# Minibinder substitutions against an HTH hxlR-type domain-containing protein

Target, an HTH hxlR-type domain-containing protein: MPYKGYGQYCPLALAAEVLCERWTLLVISRVIDGCTRFNEIHRGVPKISATLLSQRLSSLEHAGLITRRALENGRGFSYELTDAGRELDPIIMSLAVWGQKWSRDMETEDLDPAFLAWSMHTRLNVEAMPAHRIVMEFAFSGTHKGLSRFWLVVEDGHVDMCLKYPGLEVDVAISSDIRRFVEAWRGIRDLRSEIASGQVSVSGSTAYRRALPDWLMLSALALFPRQTGNEAGAGEPHIARTG

Starting minibinder: MKEYRKRFNKLLFLLRKRTEEKGESPNAFKSYEEYLELKRIFRKKWDSGKPVDLDEILDEWFER

Co-folded model of the target and the binder:
Amino acid sequence: MPYKGYGQYCPLALAAEVLCERWTLLVISRVIDGCTRFNEIHRGVPKISATLLSQRLSSLEHAGLITRRALENGRGFSYELTDAGRELDPIIMSLAVWGQKWSRDMETEDLDPAFLAWSMHTRLNVEAMPAHRIVMEFAFSGTHKGLSRFWLVVEDGHVDMCLKYPGLEVDVAISSDIRRFVEAWRGIRDLRSEIASGQVSVSGSTAYRRALPDWLMLSALALFPRQTGNEAGAGEPHIARTG
Amino acid sequence: MKEYRKRFNKLLFLLRKRTEEKGESPNAFKSYEEYLELKRIFRKKWDSGKPVDLDEILDEWFER
Repeated sequence: MPYKGYGQYCPLALAAEVLCERWTLLVISRVIDGCTRFNEIHRGVPKISATLLSQRLSSLEHAGLITRRALENGRGFSYELTDAGRELDPIIMSLAVWGQKWSRDMETEDLDPAFLAWSMHTRLNVEAMPAHRIVMEFAFSGTHKGLSRFWLVVEDGHVDMCLKYPGLEVDVAISSDIRRFVEAWRGIRDLRSEIASGQVSVSGSTAYRRALPDWLMLSALALFPRQTGNEAGAGEPHIARTG
Repeated sequence: MKEYRKRFNKLLFLLRKRTEEKGESPNAFKSYEEYLELKRIFRKKWDSGKPVDLDEILDEWFER
């Protein structure tokens, strides 16, 4: 890979040569989150192409932030953090907290149901859920493609995300406009209030409906405030000239 | 380590739940610095080698 840098000795510039390539921070964040397999990482960055994901992982390996190990019996590769890679965890968390507060508002194209499924499957409070299998169906309107569904199947402490119907009877069904639900997931709206008002619709047994809010840990970023433009309703578009 | 992260994540979940019950703010932390303060408190309790009581940590947190 040809070396392309900023021509500046500053350690921030040197770090940026690696970390500020498009997708790179999201890719390494998935490894920090505990993904070890190519397809796991890809599910957590759904819109990256497989070719580009492979390139980003190779760049991270070359930079000494991750290692790749061949698995036995031709089962592919496992990716693991180095000590240098692990030191990025608090740095990336701090950046995400800044993004929760200050980033632009979400557009329809950002409201990706595949990423939401991935996020939710890592954030279920399985210890609060019944010991038997629970099948959760999510149906979201207002996505880029209209109506989108996914399922979370929880069994024996494991959460499987399914972007296609898993062929199992649904125990709890959740439906909502995706923007409202993601705003609740990010702690911008109060999820319990959205359920009580019917803006987030929950069906299933009374016991499951009542327990549902305790099953959802929400995004880790929901713990942190968002700075909103209270005057944003003046019809002015939020369009970044460069982005 | 894996058990450390799971226990801390449970602390954060319980913190959010108590914050929601108080009704003062939808978010548990005002800033990243406040998050770091709780993380240090948890780490100190964890490193003591004694069992970590999450409710005790939260009781003290909300009293400060």

All structures and outcomes here are computed predictions, not measurements.

## Tyrosine 32 to arginine

The starting design is the first template, the running best against which a variant is judged. Its Tyr32, in helix 2, lies against target Met93, Ser94 and Val97 and hydrogen-bonds to the Pro90 backbone.

With arginine here, predicted affinity decreases, and tyrosine stays. Arg32 still reaches target Ser94 and Val97 but loses Met93 and the hydrogen bond. A charged side chain probably suits this largely nonpolar patch poorly.

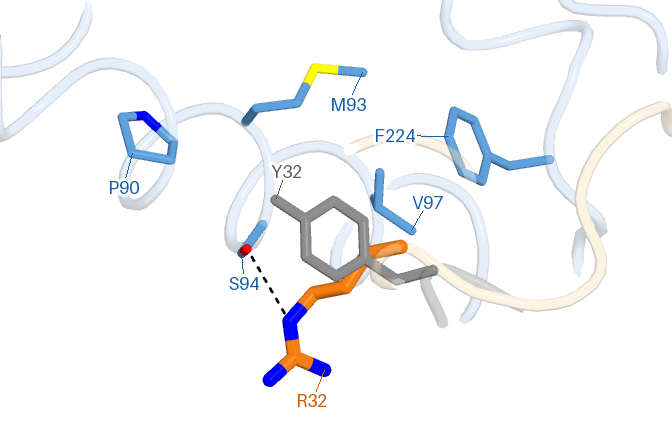
Binder tyrosine 32 (gray) to arginine (orange), with target Pro90, Met93, Ser94, Val97 and Phe224 in blue. Dashes in these pictures mark polar contacts in a single prediction; the description keeps to bonds found in a majority of the models.

## Isoleucine 57 to valine

Binder Ile57, in helix 3, has no lasting contact with the target. When it is shortened to valine, the modelled interface improves, and this variant becomes the template.

Val57 also stays clear of the target. Elsewhere, binder Asn9 gains a hydrogen bond to target Arg123, while binder Asn27 loses one to the backbone of target Gly187. The effect may be indirect, through a shift in helix packing.

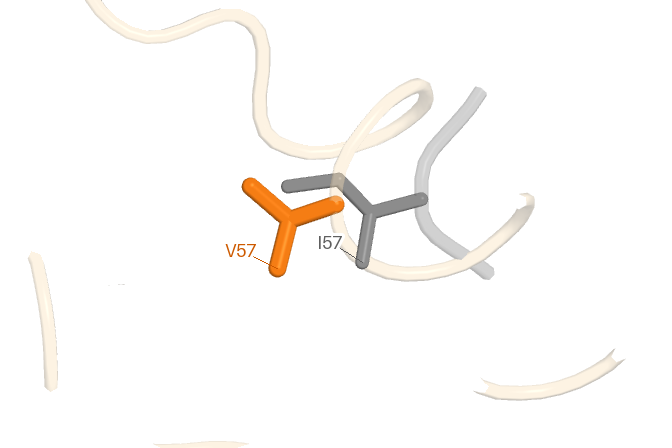
Binder isoleucine 57 to valine, with no target residue near enough to draw.

## Serine 31 to methionine

Ser31, in the binder loop before helix 2, only grazes target Phe224. Methionine decreases predicted affinity and is not kept. It makes the same glancing contact, so the contacts do not explain the loss.

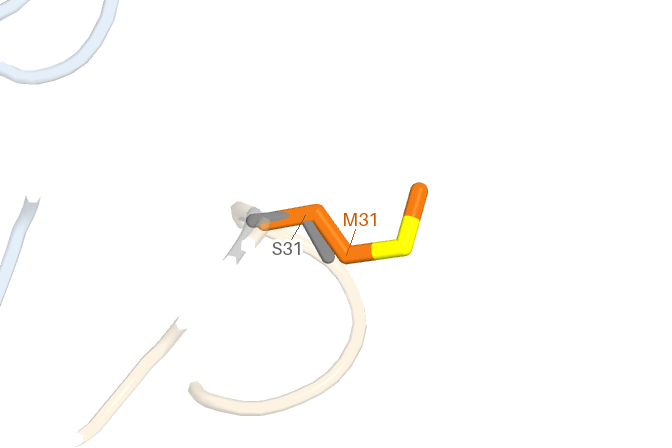
Binder serine 31 to methionine, with no target residue in drawing range.

## Tyrosine 32 to isoleucine

Binder Tyr32 still covers target Met93, Ser94 and Val97 and bonds to the Pro90 backbone. The modelled interface improves with isoleucine, which joins the template.

Ile32 keeps target Met93 and Ser94 but gives up Val97 and the hydrogen bond. Binder Lys10 now rests against target Asn125, and binder Lys39 forms a salt bridge with target Asp89. A compact nonpolar side chain may let helix 2 settle better than the bulky ring does.

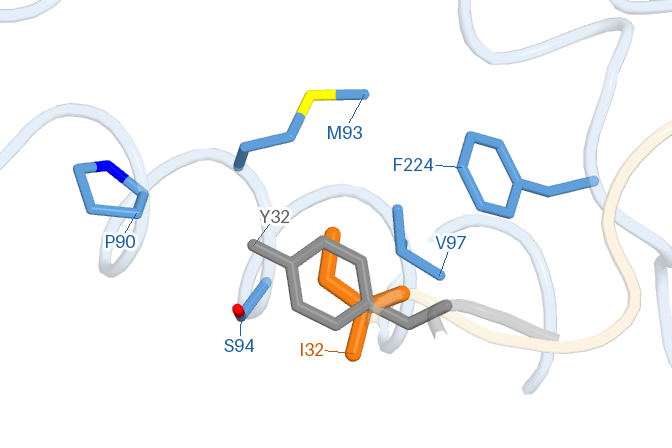
Binder tyrosine 32 to isoleucine, beside target Pro90, Met93, Ser94 and Val97.

## Lysine 39 to glutamate

This substitution reverses the charge of binder Lys39, the helix 2 partner of target Asp89. Predicted affinity is essentially unchanged, and the template keeps lysine.

Glu39 puts a negative charge near target Asp89. However, binder Arg5 leaves target Asp33 to pair with Asp89, and binder Lys2 meets target Gly34. This rearrangement may offset the repulsion.

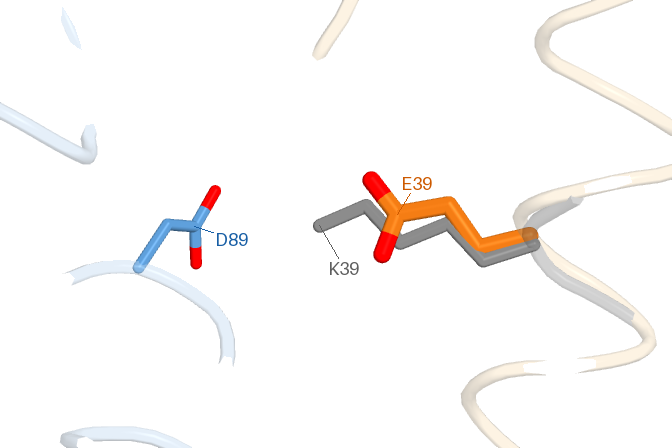
Binder lysine 39 to glutamate, with target Asp89.

## Lysine 10 to isoleucine, alanine 28 to glycine, isoleucine 32 to tyrosine, proline 51 to lysine

Binder Lys10, in helix 1, hydrogen-bonds to target Asn125 and pairs with Glu127. In the binder's loops, Ala28 makes a backbone hydrogen bond with target Leu223, and Pro51 has no steady partner. Binder Ile32 touches target Met93 and Ser94.

The modelled interface deteriorates, so the template stands. Gly28 keeps the backbone bond, Tyr32 regains its earlier contacts, and Lys51 stays free. Ile10 merely brushes target Glu127, and binder Lys39 loses its salt bridge. The lost charge pairs and returning ring are plausible causes, though neither is isolated here.

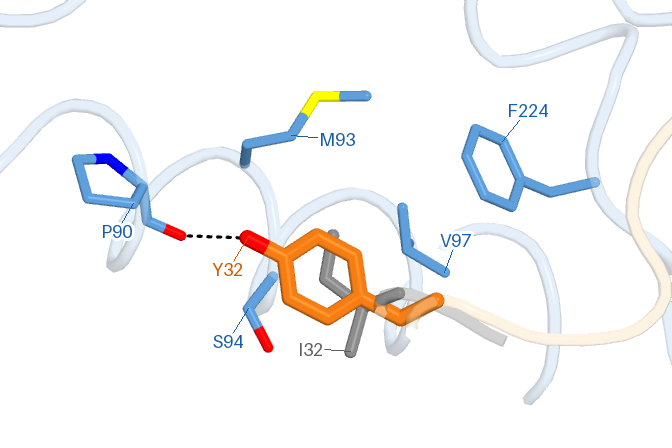
Binder isoleucine 32 to tyrosine, among target Pro90, Met93, Ser94 and Val97.

## Lysine 2 to histidine, serine 31 to aspartate, tyrosine 35 to glutamate, lysine 39 to arginine

Binder Lys2 and Lys39 form salt bridges with target Glu40 and Asp89, respectively. Binder Tyr35, in helix 2, spans target Met93 and Phe224, while binder Ser31 skims Phe224.

Predicted affinity decreases sharply, and nothing is carried forward. Both salt bridges vanish, Asp31 remains peripheral, and Glu35 keeps target Phe224 but loses Met93. Binder Arg16 gains bonds to the backbone of target Leu216 and Met217, evidently without compensating. Replacing an aromatic ring with a carboxylate beside nonpolar residues probably contributes to the loss.

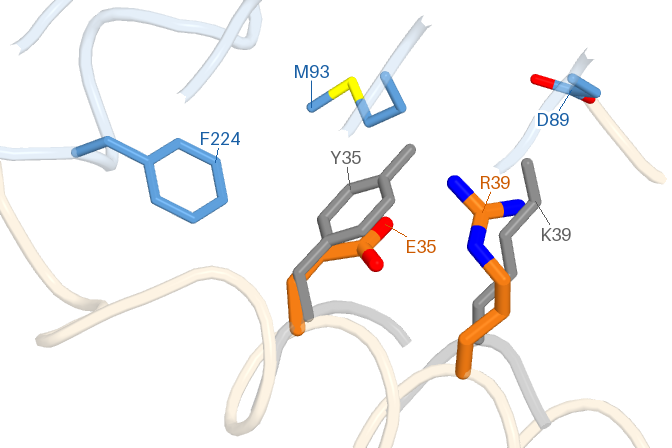
Binder tyrosine 35 to glutamate and lysine 39 to arginine, with target Asp89, Met93 and Phe224.

## Threonine 19 to serine, glutamate 24 to leucine, asparagine 27 to glutamine, isoleucine 32 to valine

Binder Thr19, in helix 1, and Glu24, in the following loop, make no persistent target contact. Asn27 in that loop lies on target Phe224 and Pro225 and hydrogen-bonds to the backbone of Ala222 and Phe224. Binder Ile32 meets target Met93 and Ser94.

Together these substitutions increase predicted affinity, and all enter the template. Ser19 and Leu24 remain off the interface. Gln27 keeps the packing without the hydrogen bonds, which therefore seem dispensable. Val32 adds contact with target Val97 and may fit the patch more neatly, but the gain cannot be assigned to one substitution.

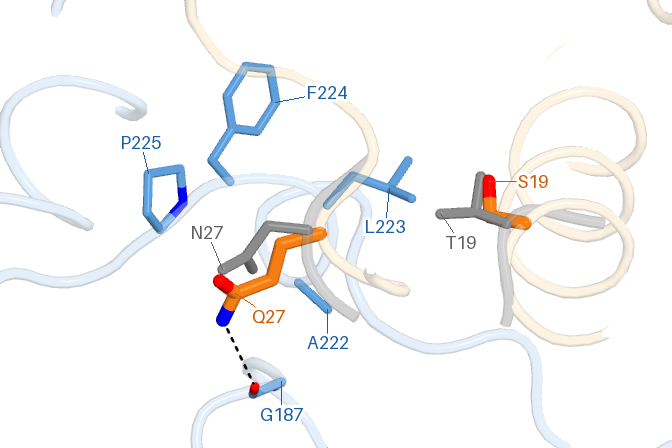
Binder asparagine 27 to glutamine and threonine 19 to serine, with target Gly187, Ala222, Leu223, Phe224 and Pro225.

## Leucine 12 to valine, glutamine 27 to isoleucine, alanine 28 to methionine, valine 32 to alanine

Binder Leu12, in helix 1, leans on target Leu223, whose backbone bonds to binder Ala28. Binder Gln27 covers target Phe224 and Pro225, and binder Val32 touches target Met93, Ser94 and Val97.

The modelled interface deteriorates markedly, leaving the template as it is. Val12 and Ile27 keep their partners, and Met28 adds packing against target Leu223. However, Ala32 no longer reaches target Met93, and binder Arg16 loses target Leu223 and its bond to the Ala222 backbone. Alanine may underfill its site, and methionine may crowd Arg16.

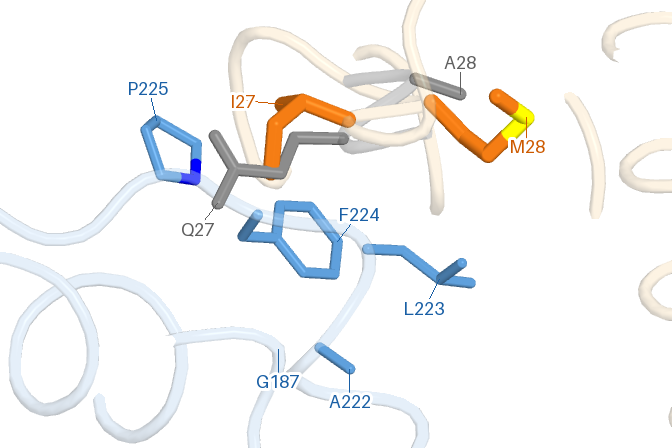
Binder glutamine 27 to isoleucine and alanine 28 to methionine, near target Ala222, Leu223, Phe224 and Pro225.

## Phenylalanine 13 to tyrosine, arginine 16 to methionine, glutamine 27 to isoleucine, valine 32 to phenylalanine

On binder helix 1, Phe13 sits against target Asp214 and Met217, while Arg16 runs along target Leu218 and Leu223 and bonds to the Ala222 backbone. Binder Gln27 meets target Phe224 and Pro225, and binder Val32 occupies the patch around target Met93.

Predicted affinity decreases, and the variant is set aside. Tyr13 loses target Asp214, and Met16 keeps the packing but lacks the hydrogen bond. Ile27 retains its partners. Phe32 adds target Pro90 as binder Leu36 loses it, and binder Lys17 approaches the like charge of target Arg192. Lost helix 1 contacts and extra bulk at position 32 could both matter.

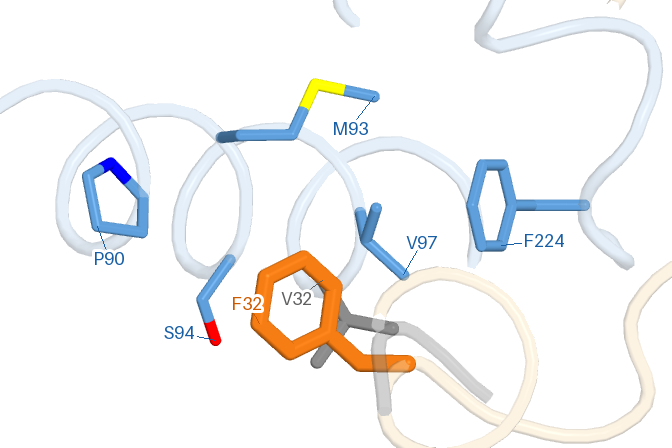
Binder valine 32 to phenylalanine, with target Pro90, Met93, Ser94 and Val97.

## Arginine 5 to aspartate, lysine 10 to methionine, phenylalanine 13 to isoleucine, alanine 28 to leucine

Along binder helix 1, Arg5 bonds to the backbone of target Asp33, Lys10 engages target Asn125 and Glu127, and Phe13 covers target Asp214 and Met217. Binder Ala28 bonds to the backbone of target Leu223.

A large decrease in predicted affinity follows, and the template is retained. Asp5 and Met10 disengage, while Ile13 trades target Asp214 for Asn125. Binder Lys2 loses its salt bridge. Leu28 adds contact with target Leu223, but binder Arg16 loses target Leu218 and, as with Met28, its Ala222 bond. Stripping polar contacts from helix 1 probably hurts, and bulk at position 28 is again suspect.

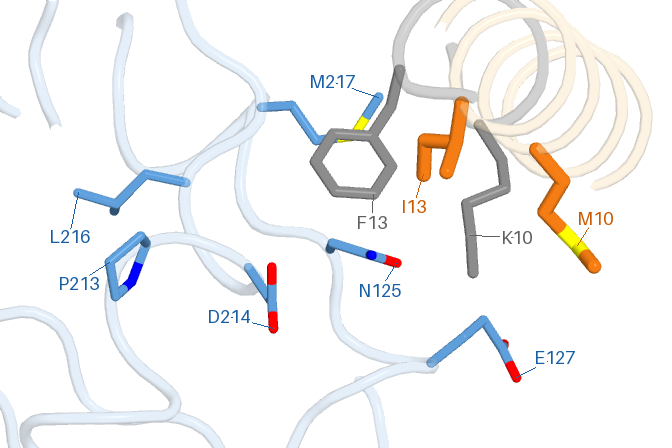
Binder phenylalanine 13 to isoleucine and lysine 10 to methionine, with target Asn125, Glu127, Asp214 and Met217.

## Lysine 10 to arginine, arginine 16 to serine, phenylalanine 29 to tryptophan, tyrosine 35 to glutamate

Binder loop residue Phe29 nestles against target Leu223 and Phe224 and shares a backbone hydrogen bond with Leu223. Binder Arg16 and Tyr35 grip the same target loop, while binder Lys10 holds target Asn125 and Glu127.

The modelled interface deteriorates severely, and none of this is kept. The variant cannot be placed reliably on the target, so its contacts are unknown. Disturbing several partners of one target loop may remove the main anchor.

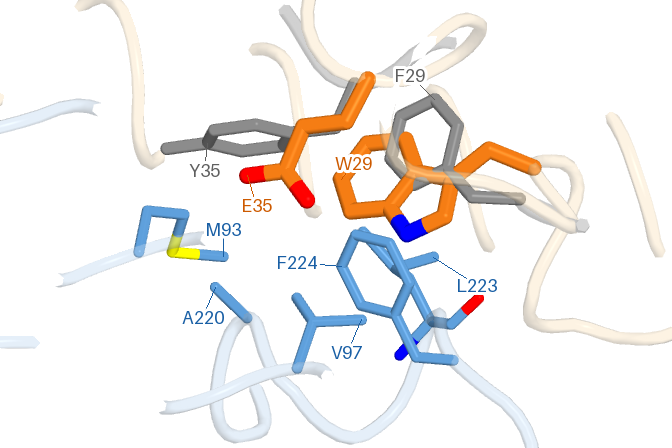
Binder phenylalanine 29 to tryptophan and tyrosine 35 to glutamate, overlaid on the template's pose beside target Met93, Leu223 and Phe224.

## Glutamate 20 to aspartate, phenylalanine 29 to tyrosine, serine 31 to arginine, leucine 36 to serine

Binder Glu20 lies near the like-charged target Asp190. Binder Phe29 holds target Leu223 and Phe224, with binder Ser31 at the fringe, and Leu36 in binder helix 2 rests on target Pro90.

Predicted affinity decreases steeply, so the template carries on. No dependable binding position emerges. An added hydroxyl at position 29 or lost nonpolar surface at 36 could be responsible, but there are no contacts to confirm either.

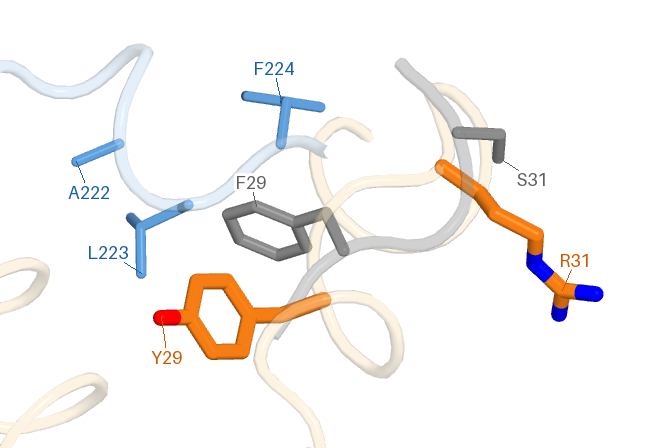
Binder phenylalanine 29 to tyrosine and serine 31 to arginine, superimposed on the template's pose with target Ala222, Leu223 and Phe224.

## Glutamate 20 to lysine

This substitution reverses the charge of binder Glu20, in helix 1 near target Asp190. The modelled interface rates about the same, and glutamate stays. Lys20 does form a salt bridge with target Asp190, but water may screen this site enough that neither attraction nor repulsion counts for much.

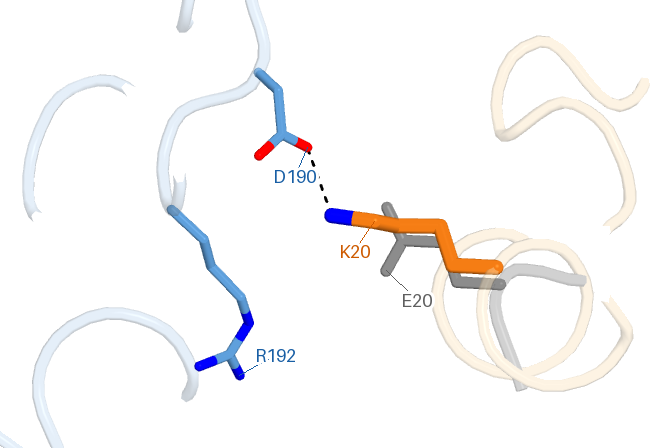
Binder glutamate 20 to lysine, with target Asp190 and Arg192.

## Methionine 1 to aspartate

Met1, at the binder's N terminus, has no stable target contact. With aspartate, predicted affinity holds roughly level, and the template is unchanged. Asp1 finds no partner either, which probably explains the indifference.

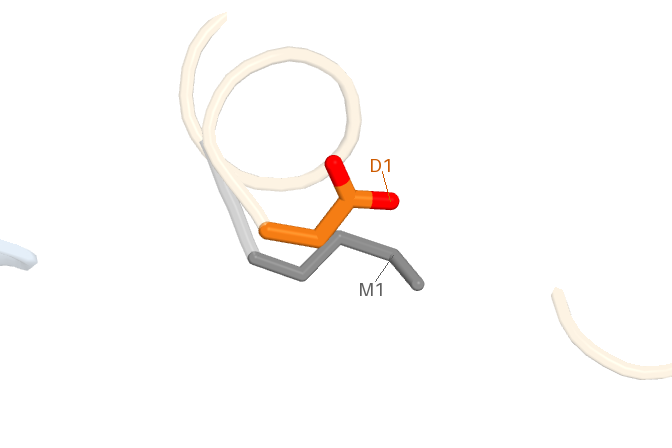
Binder methionine 1 to aspartate, with no target residue close enough to show.

## The final design and what the predictions favor

The best design combines threonine 19 to serine, glutamate 24 to leucine, asparagine 27 to glutamine, tyrosine 32 to valine and isoleucine 57 to valine. Its modelled interface is confidently predicted and improves greatly on the start.

Final minibinder: MKEYRKRFNKLLFLLRKRSEEKGLSPQAFKSVEEYLELKRIFRKKWDSGKPVDLDEVLDEWFER

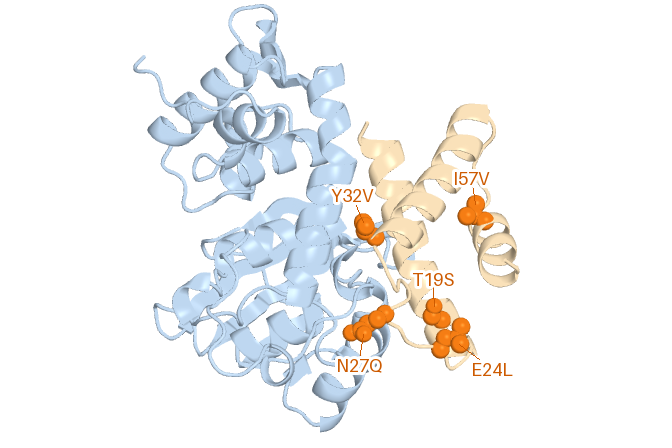
The final complex, with the target pale blue, the binder pale orange and side chains that differ from the start as orange spheres.

The predictions favor a binder that surrounds target Leu223 and Phe224 with Leu12, Arg16, Gln27 and the aromatic Phe29 and Tyr35, secured by backbone hydrogen bonds from positions 28 and 29. Against target Met93, Ser94 and Val97, they favor a compact, branched, nonpolar residue at binder position 32, either isoleucine or valine. Binder Phe13 on target Met217 and binder Leu36 on target Pro90 extend the nonpolar contact. Binder Lys2, Arg5 and Lys10 supply basic partners for target Glu40, Asp33 and Glu127, whereas the sign of the charge at binder positions 20 and 39 appears to matter little.

In the binder, the predictions disfavor arginine at 32 and methionine at 31. Less certainly, because the evidence comes from combined substitutions, they also disfavor alanine or phenylalanine at 32, bulk at 28, glutamate at 35, and replacing Lys10, Phe13, Arg16 or Phe29.